# Recognition of archease by a nanobody

The binder covers a mixed surface on archease from Planctomycetota. Strands and a stretch of helix present nonpolar side chains, and neighbouring loops offer an acidic side chain and exposed backbone.

Target sequence: MAWELIDHTGDVGVTARAPTLEELFAESARAMFSIIAEGLAPASPAGTDSFAVAGSSPEEELRDFLSELLYRFSADRRMYVGFTAAPGKVDAAWELYDPVRHPLLTELKAVTYHQLEVVREGDFWKGRVIFDV

Starting nanobody: QVQLVESGGGLVQAGDSLRLSCAASGRTDSLLALGWFRQAPGKERERVASIRLIKGKTDYADSVKGRFTISRDNAKRTLYLQMNTLKPEDTAVYYCAAYGLGNKYYWGQGTQVTVSS

This is the structural model for those sequences.
């Protein structure tokens, strides 16, 4: 599993590769939250949210998935600390945001459509997502 | 895949200055923050100073504000900690740390700083 940071011309984003679409979603979300904050001292998760992955519109689904997580972080203070891919879904474990355990690094304002890409390349899925900072 | 090597520790007198260096190598283009931590005997490791690589914000522990300065030289891939007006309570092993994409942490081996009164 590999991903790379995109940081040029004021844009911040990630590329990711995964063997399944669900794993691509999980890894993209893990990368997004690692940009937002550190997880120096993980605690027991307070809950888990579940998100369907249909695959019929993978680019739109990925952007909507990441946007929903970002919204729940900003609105409900859900710091997503773990992701589990399974057929047809991703489970996202969260704990309440704590600035001691989760020192903030970067404010992400939005998950954009800019250069949004989810494609199958051989045995892997590749994704690219750019964030508004 | 990021390697960090500290240098510059030693024994100094209270009131002296000391500059720590941390050379970074490997795949540093996915790093999101760099920092210095310290651990005194019998105490938990604490963050001393950090620099966020997106937008460049720095943060300091209250105990070192105004005395310590974190900086970096991107061309040399080197992180610095300038420590002025050292006190015996600054005695600790100092660690260079990097935080990268995917919630990955990288640590140096540590360098001892001892401040005698």
């Amino acid at each position: 599993m590999a991903w790379e940071l995109i940081d040029h011309t004021g844009d911040v984003g990630v590329t990711a590769r995964a063997p399944t679409l669900e794993e691509l979603f999980a890894e993209s979300a893990r990368a997004m939250f690692s940009i937002i904050a550190e997880g120096l001292a993980p605690a027991s998760p307070a809950g888990t949210d579940s998100f369907a992955v249909a695959g019929s519109s993978p680019e739109e689904e990925l952007r909507d998935f990441l946007s929903e997580l970002l919204y729940r972080f900003s609105a409900d203070r859900r710091m997503y600390v773990g992701f589990t891919a399974a057929p047809g879904k991703v489970d996202a474990a969260w704990e309440l945001y704590d600035p001691v355990r989760h020192p903030l690094l970067t404010e992400l304002k939005a998950v954009t459509y800019h250069q949004l890409e989810v494609v199958r390349e051989g045995d892997f899925w590749k994704g690219r997502v750019i964030f508004d900072v | 895949q990021v390697q960090l090597v500290e240098s510059g520790g030693g024994l100094v007198q209270a009131g002296d200055s000391l500059r720590l260096s941390c050379a970074a190598s490997g795949r540093t283009d996915s790093l999101l923050a760099l920092g210095w931590f310290r651990q005194a005997p019998g105490k938990e490791r604490e963050r001393v100073a950090s620099i966020r690589l997106i937008k460049g914000k720095t943060d300091y522990a209250d105990s070192v504000k105004g005395r310590f300065t974190i900086s970096r030289d991107n061309a040399k891939r080197t992180l610095y900690l300038q420590m002025n007006t050292l006190k015996p309570e600054d005695t600790a092993v100092y660690y260079c740390a990097a935080y990268g994409l995917g919630n990955k942490y990288y640590w140096g081996q540590g360098t001892q700083v001892t401040v005698s009164s």

Numbering is sequential along each chain. Target residues are marked as such, and all others belong to the binder. All structures and outcomes here are model predictions, untested by experiment. Each candidate is built on the best design so far, the reference, and compared with it.

## 1. R52F + Y105L

R52 in CDR2 hydrogen-bonds to the backbone of target L104 and rests against target L105. Y105 in CDR3 bonds to the backbone of target G39. With R52F + Y105L, predicted binding weakens sharply. No reliable pose emerges. Neither new side chain can donate a hydrogen bond, which may contribute.

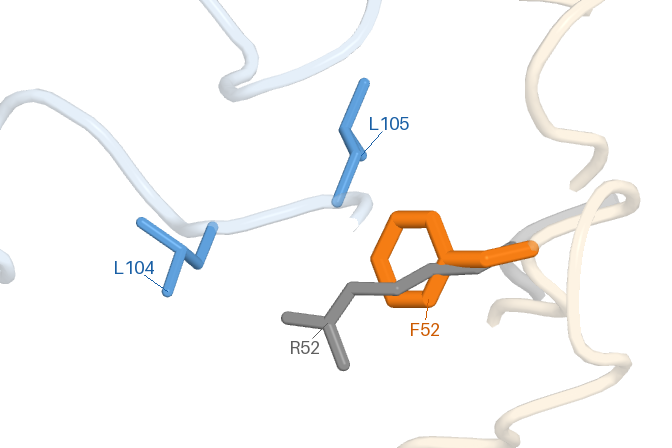
R52F beside target L104 and L105, with the old side chain gray, the new one orange and target residues blue. Only one of the repeated predictions is pictured each time, with dashes for its possible hydrogen bonds; the text follows the consensus of the predictions, so the two can differ.

## 2. D29S + A33L

In CDR1, D29 grazes target L5, and A33 scarcely reaches target E38 and L105. Against the reference, D29S + A33L is predicted to give a much better binder. S29 stays peripheral, while L33 packs against target E38 and L105, and R52 gains a bond to the backbone of target L105. Leucine plausibly fills space that alanine leaves empty, although the serine may also help. Both substitutions enter the reference.

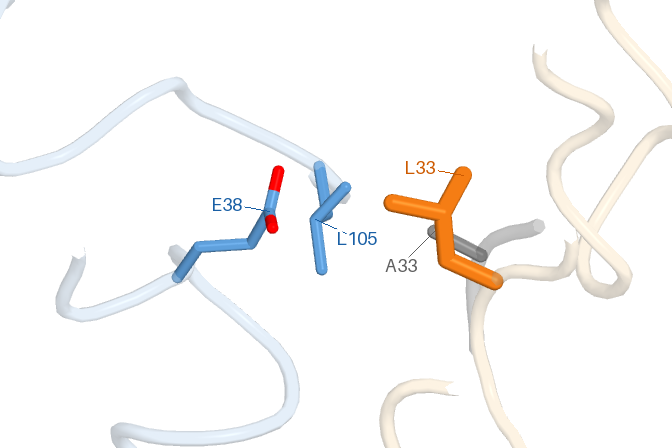
A33L with target E38 and L105.

## 3. Y99P + Y105W

Y99 in CDR3 bonds to the backbone of target S34 and A37 and lies against target S34, E38 and L105. Y105 now bonds to target E38. For predicted binding, Y99P + Y105W is strongly detrimental. The model cannot place the binder with confidence. Proline lacks tyrosine's aromatic face and hydroxyl and constrains the loop, making it the likelier cause.

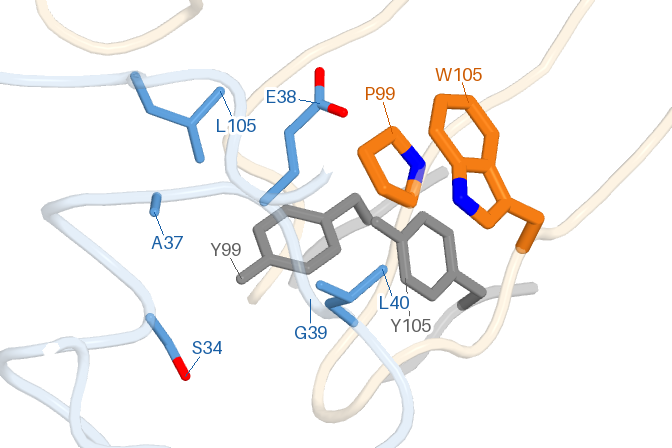
Y99P + Y105W near target S34, A37, E38, G39 and L105.

## 4. S29E + Y99R

S29 brushes target E4 and L5, while Y99 both packs and bonds around target S34. With S29E + Y99R, modelled binding falls steeply. The pose is uncertain. Arginine can donate hydrogen bonds but may be a poor replacement for the ring, and glutamate could be repelled by target E4.

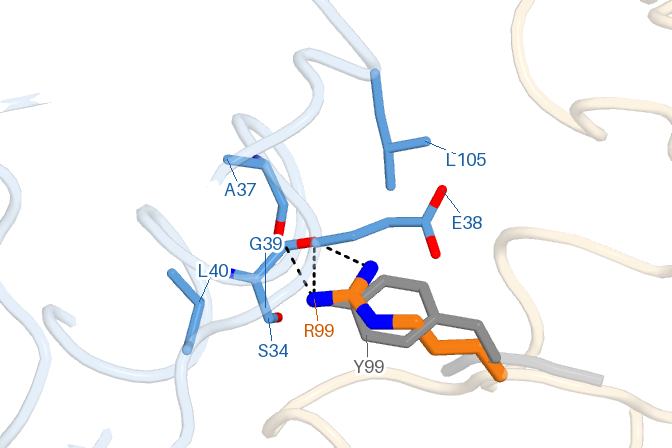
Y99R among target S34, A37, E38 and L105.

## 5. R27L + Y99F

R27 in CDR1 bonds to the backbone of target W3, and Y99 to that of target S34 and A37. R27L + Y99F is predicted to leave the binder far poorer than the reference. F99 keeps the ring's packing but, lacking a hydroxyl, loses those bonds. L27 makes no lasting contact, and R52 releases the backbone of target L104 and L105. A ring alone seems insufficient at 99, though R27L may share the cost.

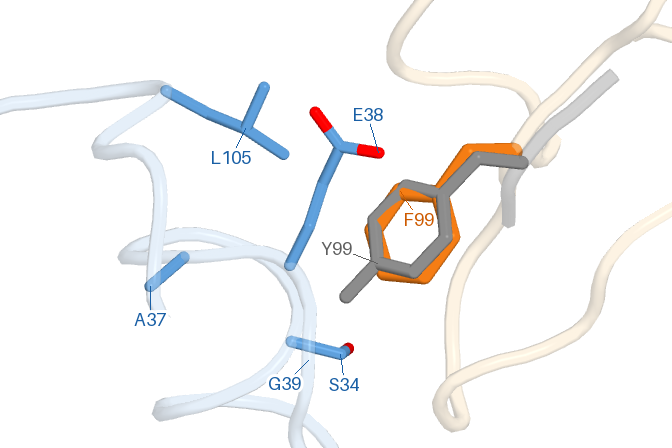
Y99F with target S34, A37, E38 and L105.

## 6. Y99R + L101F

Y99 lies between target S34, E38 and L105. Nearby in CDR3, L101 nestles among target W3, E4, L5, V14, A31 and I35. The computed effect of Y99R + L101F is severely detrimental. No dependable complex is obtained. Phenylalanine may crowd the pocket, but Y99R has already accompanied a large loss, so the effect of L101F is unresolved.

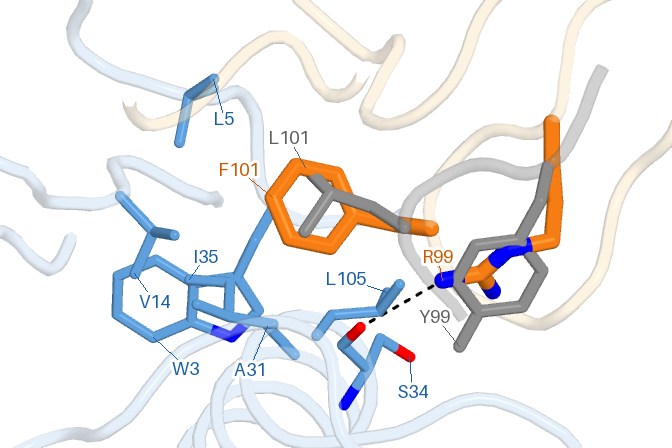
L101F + Y99R near target W3, L5, V14, A31, S34, I35 and L105.

## 7. L33A + N103G

L33 packs against target E38 and L105, and N103 in CDR3 bonds to the backbone of target G39. With L33A + N103G, binding is expected to weaken. A33 only brushes target L105, and G103 only target S34. The lost packing fits a role for leucine at 33, but the asparagine's bond disappears at the same time.

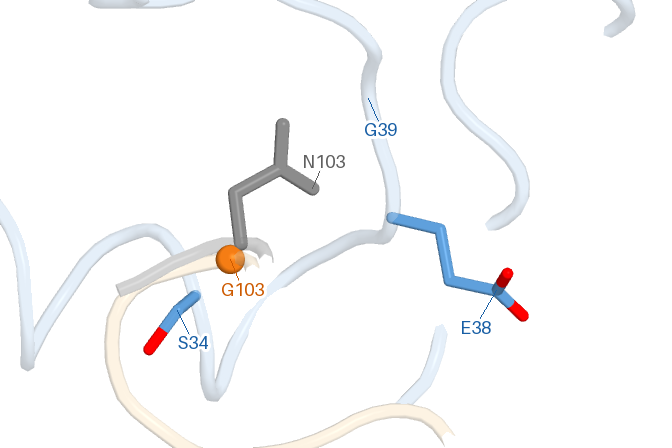
N103G near target S34, E38 and G39.

## 8. L32N + N103S

L32 in CDR1 covers target L5 and I35, while N103 bonds to target G39. Against the reference, L32N + N103S is predicted to give a much poorer binder. N32 bonds to the backbone of target S34, and S103 grazes target S34 and L40. Y99 loses its own bond to target S34, and L101 its contact with target A31. A polar amide on this nonpolar patch may unsettle its neighbours.

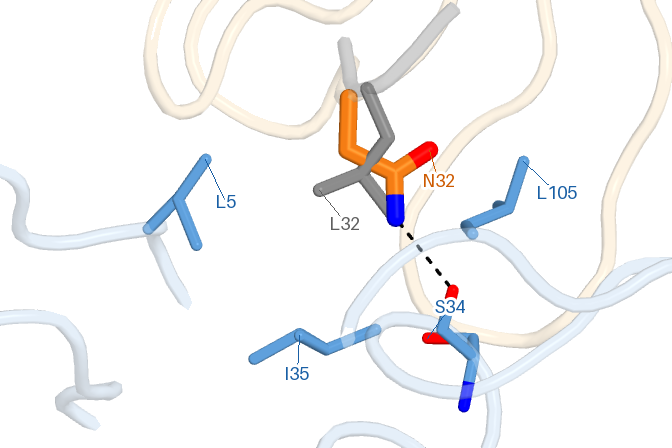
L32N beside target L5, S34, I35 and L105.

## 9. L33K + G102V

L33 rests on target E38 and L105, and G102 in CDR3 bonds through its backbone to target S34. For modelled binding, L33K + G102V is highly detrimental. K33 still touches target L105 and forms a salt bridge with target E38, but framework R47 loses its bridge to that glutamate. V102 keeps the backbone bond and adds contact with target W3, R30 and A31. Lysine may simply displace R47, and valine may strain a loop suited to glycine.

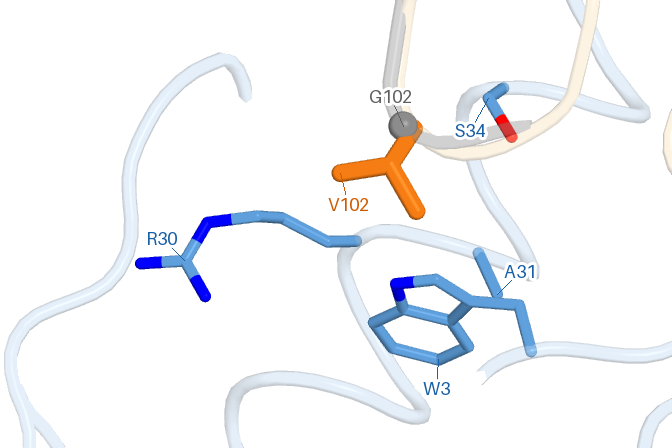
G102V with target W3, R30, A31 and S34.

## 10. Y99K + Y105P

Y99 bonds to target S34 and A37, and Y105 to target E38. With Y99K + Y105P, predicted binding deteriorates greatly. The binder finds no convincing position. Lysine, like arginine, probably cannot replace the ring at 99 despite the nearby acid, and proline may distort the end of CDR3.

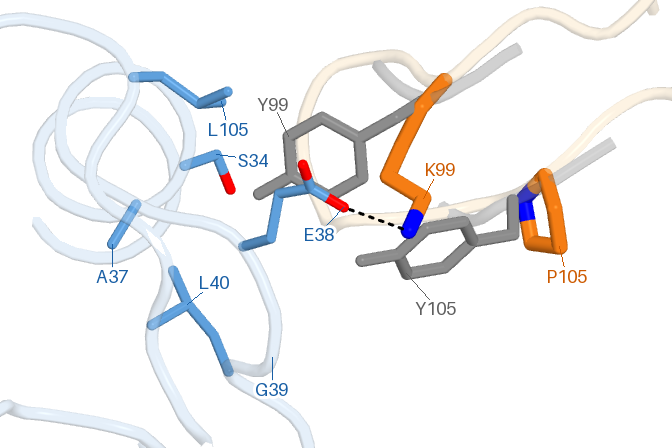
Y99K + Y105P near target S34, A37, E38, G39 and L105.

## 11. G100A + N103G

G100 in CDR3 lightly touches target S34, and N103 bonds to the backbone of target G39. G100A + N103G is predicted to make a better binder than the reference. Both new residues merely graze target S34. L32 gains packing against it, while R52 loses its bond to target L104. These contacts do not clearly explain the gain, though alanine may steady the loop. Since N103G is tolerated here, L33A becomes the likelier cause of the loss in candidate 7. Both G100A and N103G are carried forward.

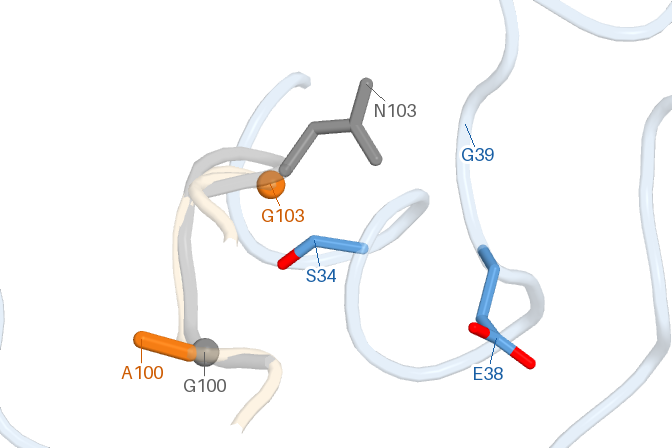
N103G + G100A with target S34, E38 and G39.

## 12. S29A + Y99W

S29 skims target L5, while Y99 packs on target S34, E38 and L105 and bonds to target S34 and A37. For predicted binding, S29A + Y99W is roughly neutral. A29 remains marginal. W99 keeps the backbone bond to target S34, loses that to target A37, and extends its packing to target A37 and G39. Tryptophan, like tyrosine, combines a ring with a hydrogen-bond donor, which probably explains the tolerance. The reference stands.

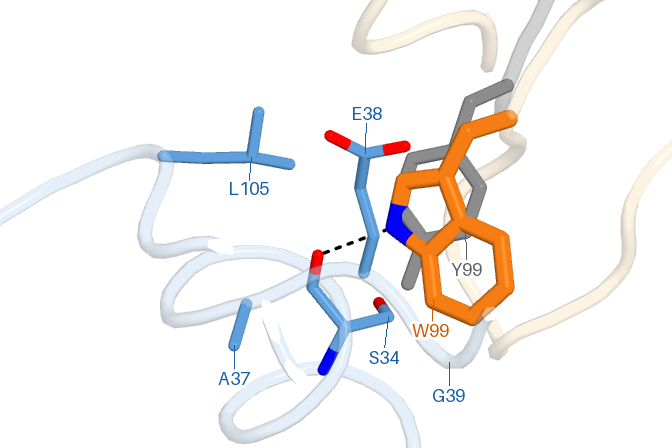
Y99W among target S34, A37, E38, G39 and L105.

## 13. R27Q + Y105W

R27 has no persistent target contact in this reference, and Y105 both bonds to and lies against target E38. With R27Q + Y105W, computed binding holds about steady. Q27 is likewise unengaged, W105 retains only the packing, and R52 loses its bond to the backbone of target L105. These bonds appear dispensable here, which points further to Y99P in candidate 3. Neither substitution is retained.

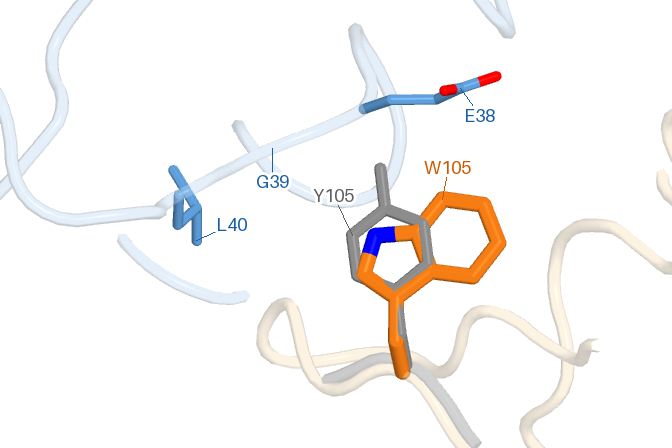
Y105W near target E38, G39 and L40.

## 14. L31F + G102S

L31 in CDR1 just reaches target L5, and the backbone of G102 bonds to target S34. Against the reference, L31F + G102S is predicted to give a poorer binder. F31 remains peripheral and S102 leans on target W3. S29 and I54 gain contacts with target L5, and R52 with target L104, but positions 99 and 102 both lose their bonds to target S34. As with valine, a side chain at 102 may disturb the loop's fit.

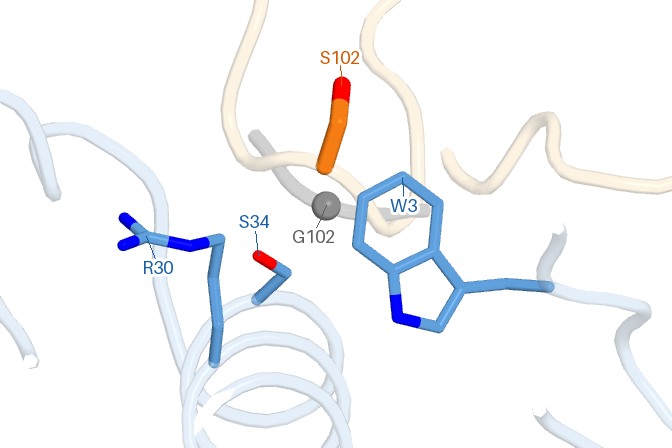
G102S beside target W3, R30 and S34.

## 15. L33P + L101I

L33 lies against target E38 and L105, and L101 fills the pocket lined by target W3, L5, V14, A31 and I35. For expected binding, L33P + L101I is heavily detrimental. No trustworthy pose results. Proline may deform CDR1, and isoleucine, branching closer to the backbone, may fit the pocket poorly. Their effects cannot be separated.

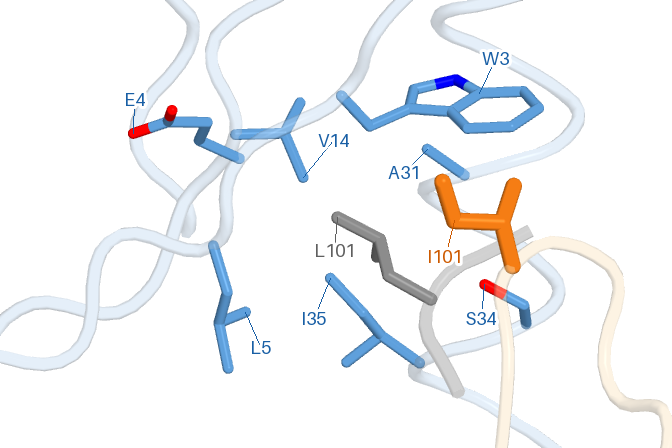
L101I, with the variant laid onto the earlier design's pose, among target W3, L5, V14, A31 and I35.

## The resulting design

Candidate 11 is the best overall, carrying D29S + A33L + G100A + N103G. Its interface is modelled with confidence, and it is predicted to bind far better than the starting nanobody.

Final sequence: QVQLVESGGGLVQAGDSLRLSCAASGRTSSLLLLGWFRQAPGKERERVASIRLIKGKTDYADSVKGRFTISRDNAKRTLYLQMNTLKPEDTAVYYCAAYALGGKYYWGQGTQVTVSS

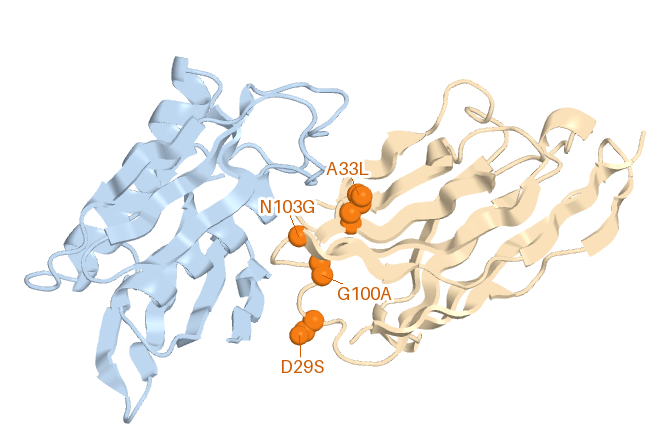
The final complex, with the target pale blue, the binder pale orange and side chains that differ from the start as orange spheres.

## What this target asks of a binder

Because substitutions come in pairs, preferences at single positions are inferences. The predictions favor a hydrogen-bonding aromatic at 99, tyrosine or tryptophan, facing target S34. They favor leucine at 101 in the nonpolar pocket, at 32 over target L5 and I35, and at 33 against target E38 and L105. Around this core, the best design pairs R47 with target E38, sets R52 against target L105 and keeps G102 bonded to target S34.

Alanine at 100 with glycine at 103 is favored. Position 105 accepts tyrosine or tryptophan, and 27 and 29 allow some variation. The predictions argue against charged residues or phenylalanine at 99, polar replacements at 32 and 33, side chains at 102, and proline at 33, 99 or 105. Added contacts seem to offer little when they disturb the bonds to target S34 or the salt bridge to target E38.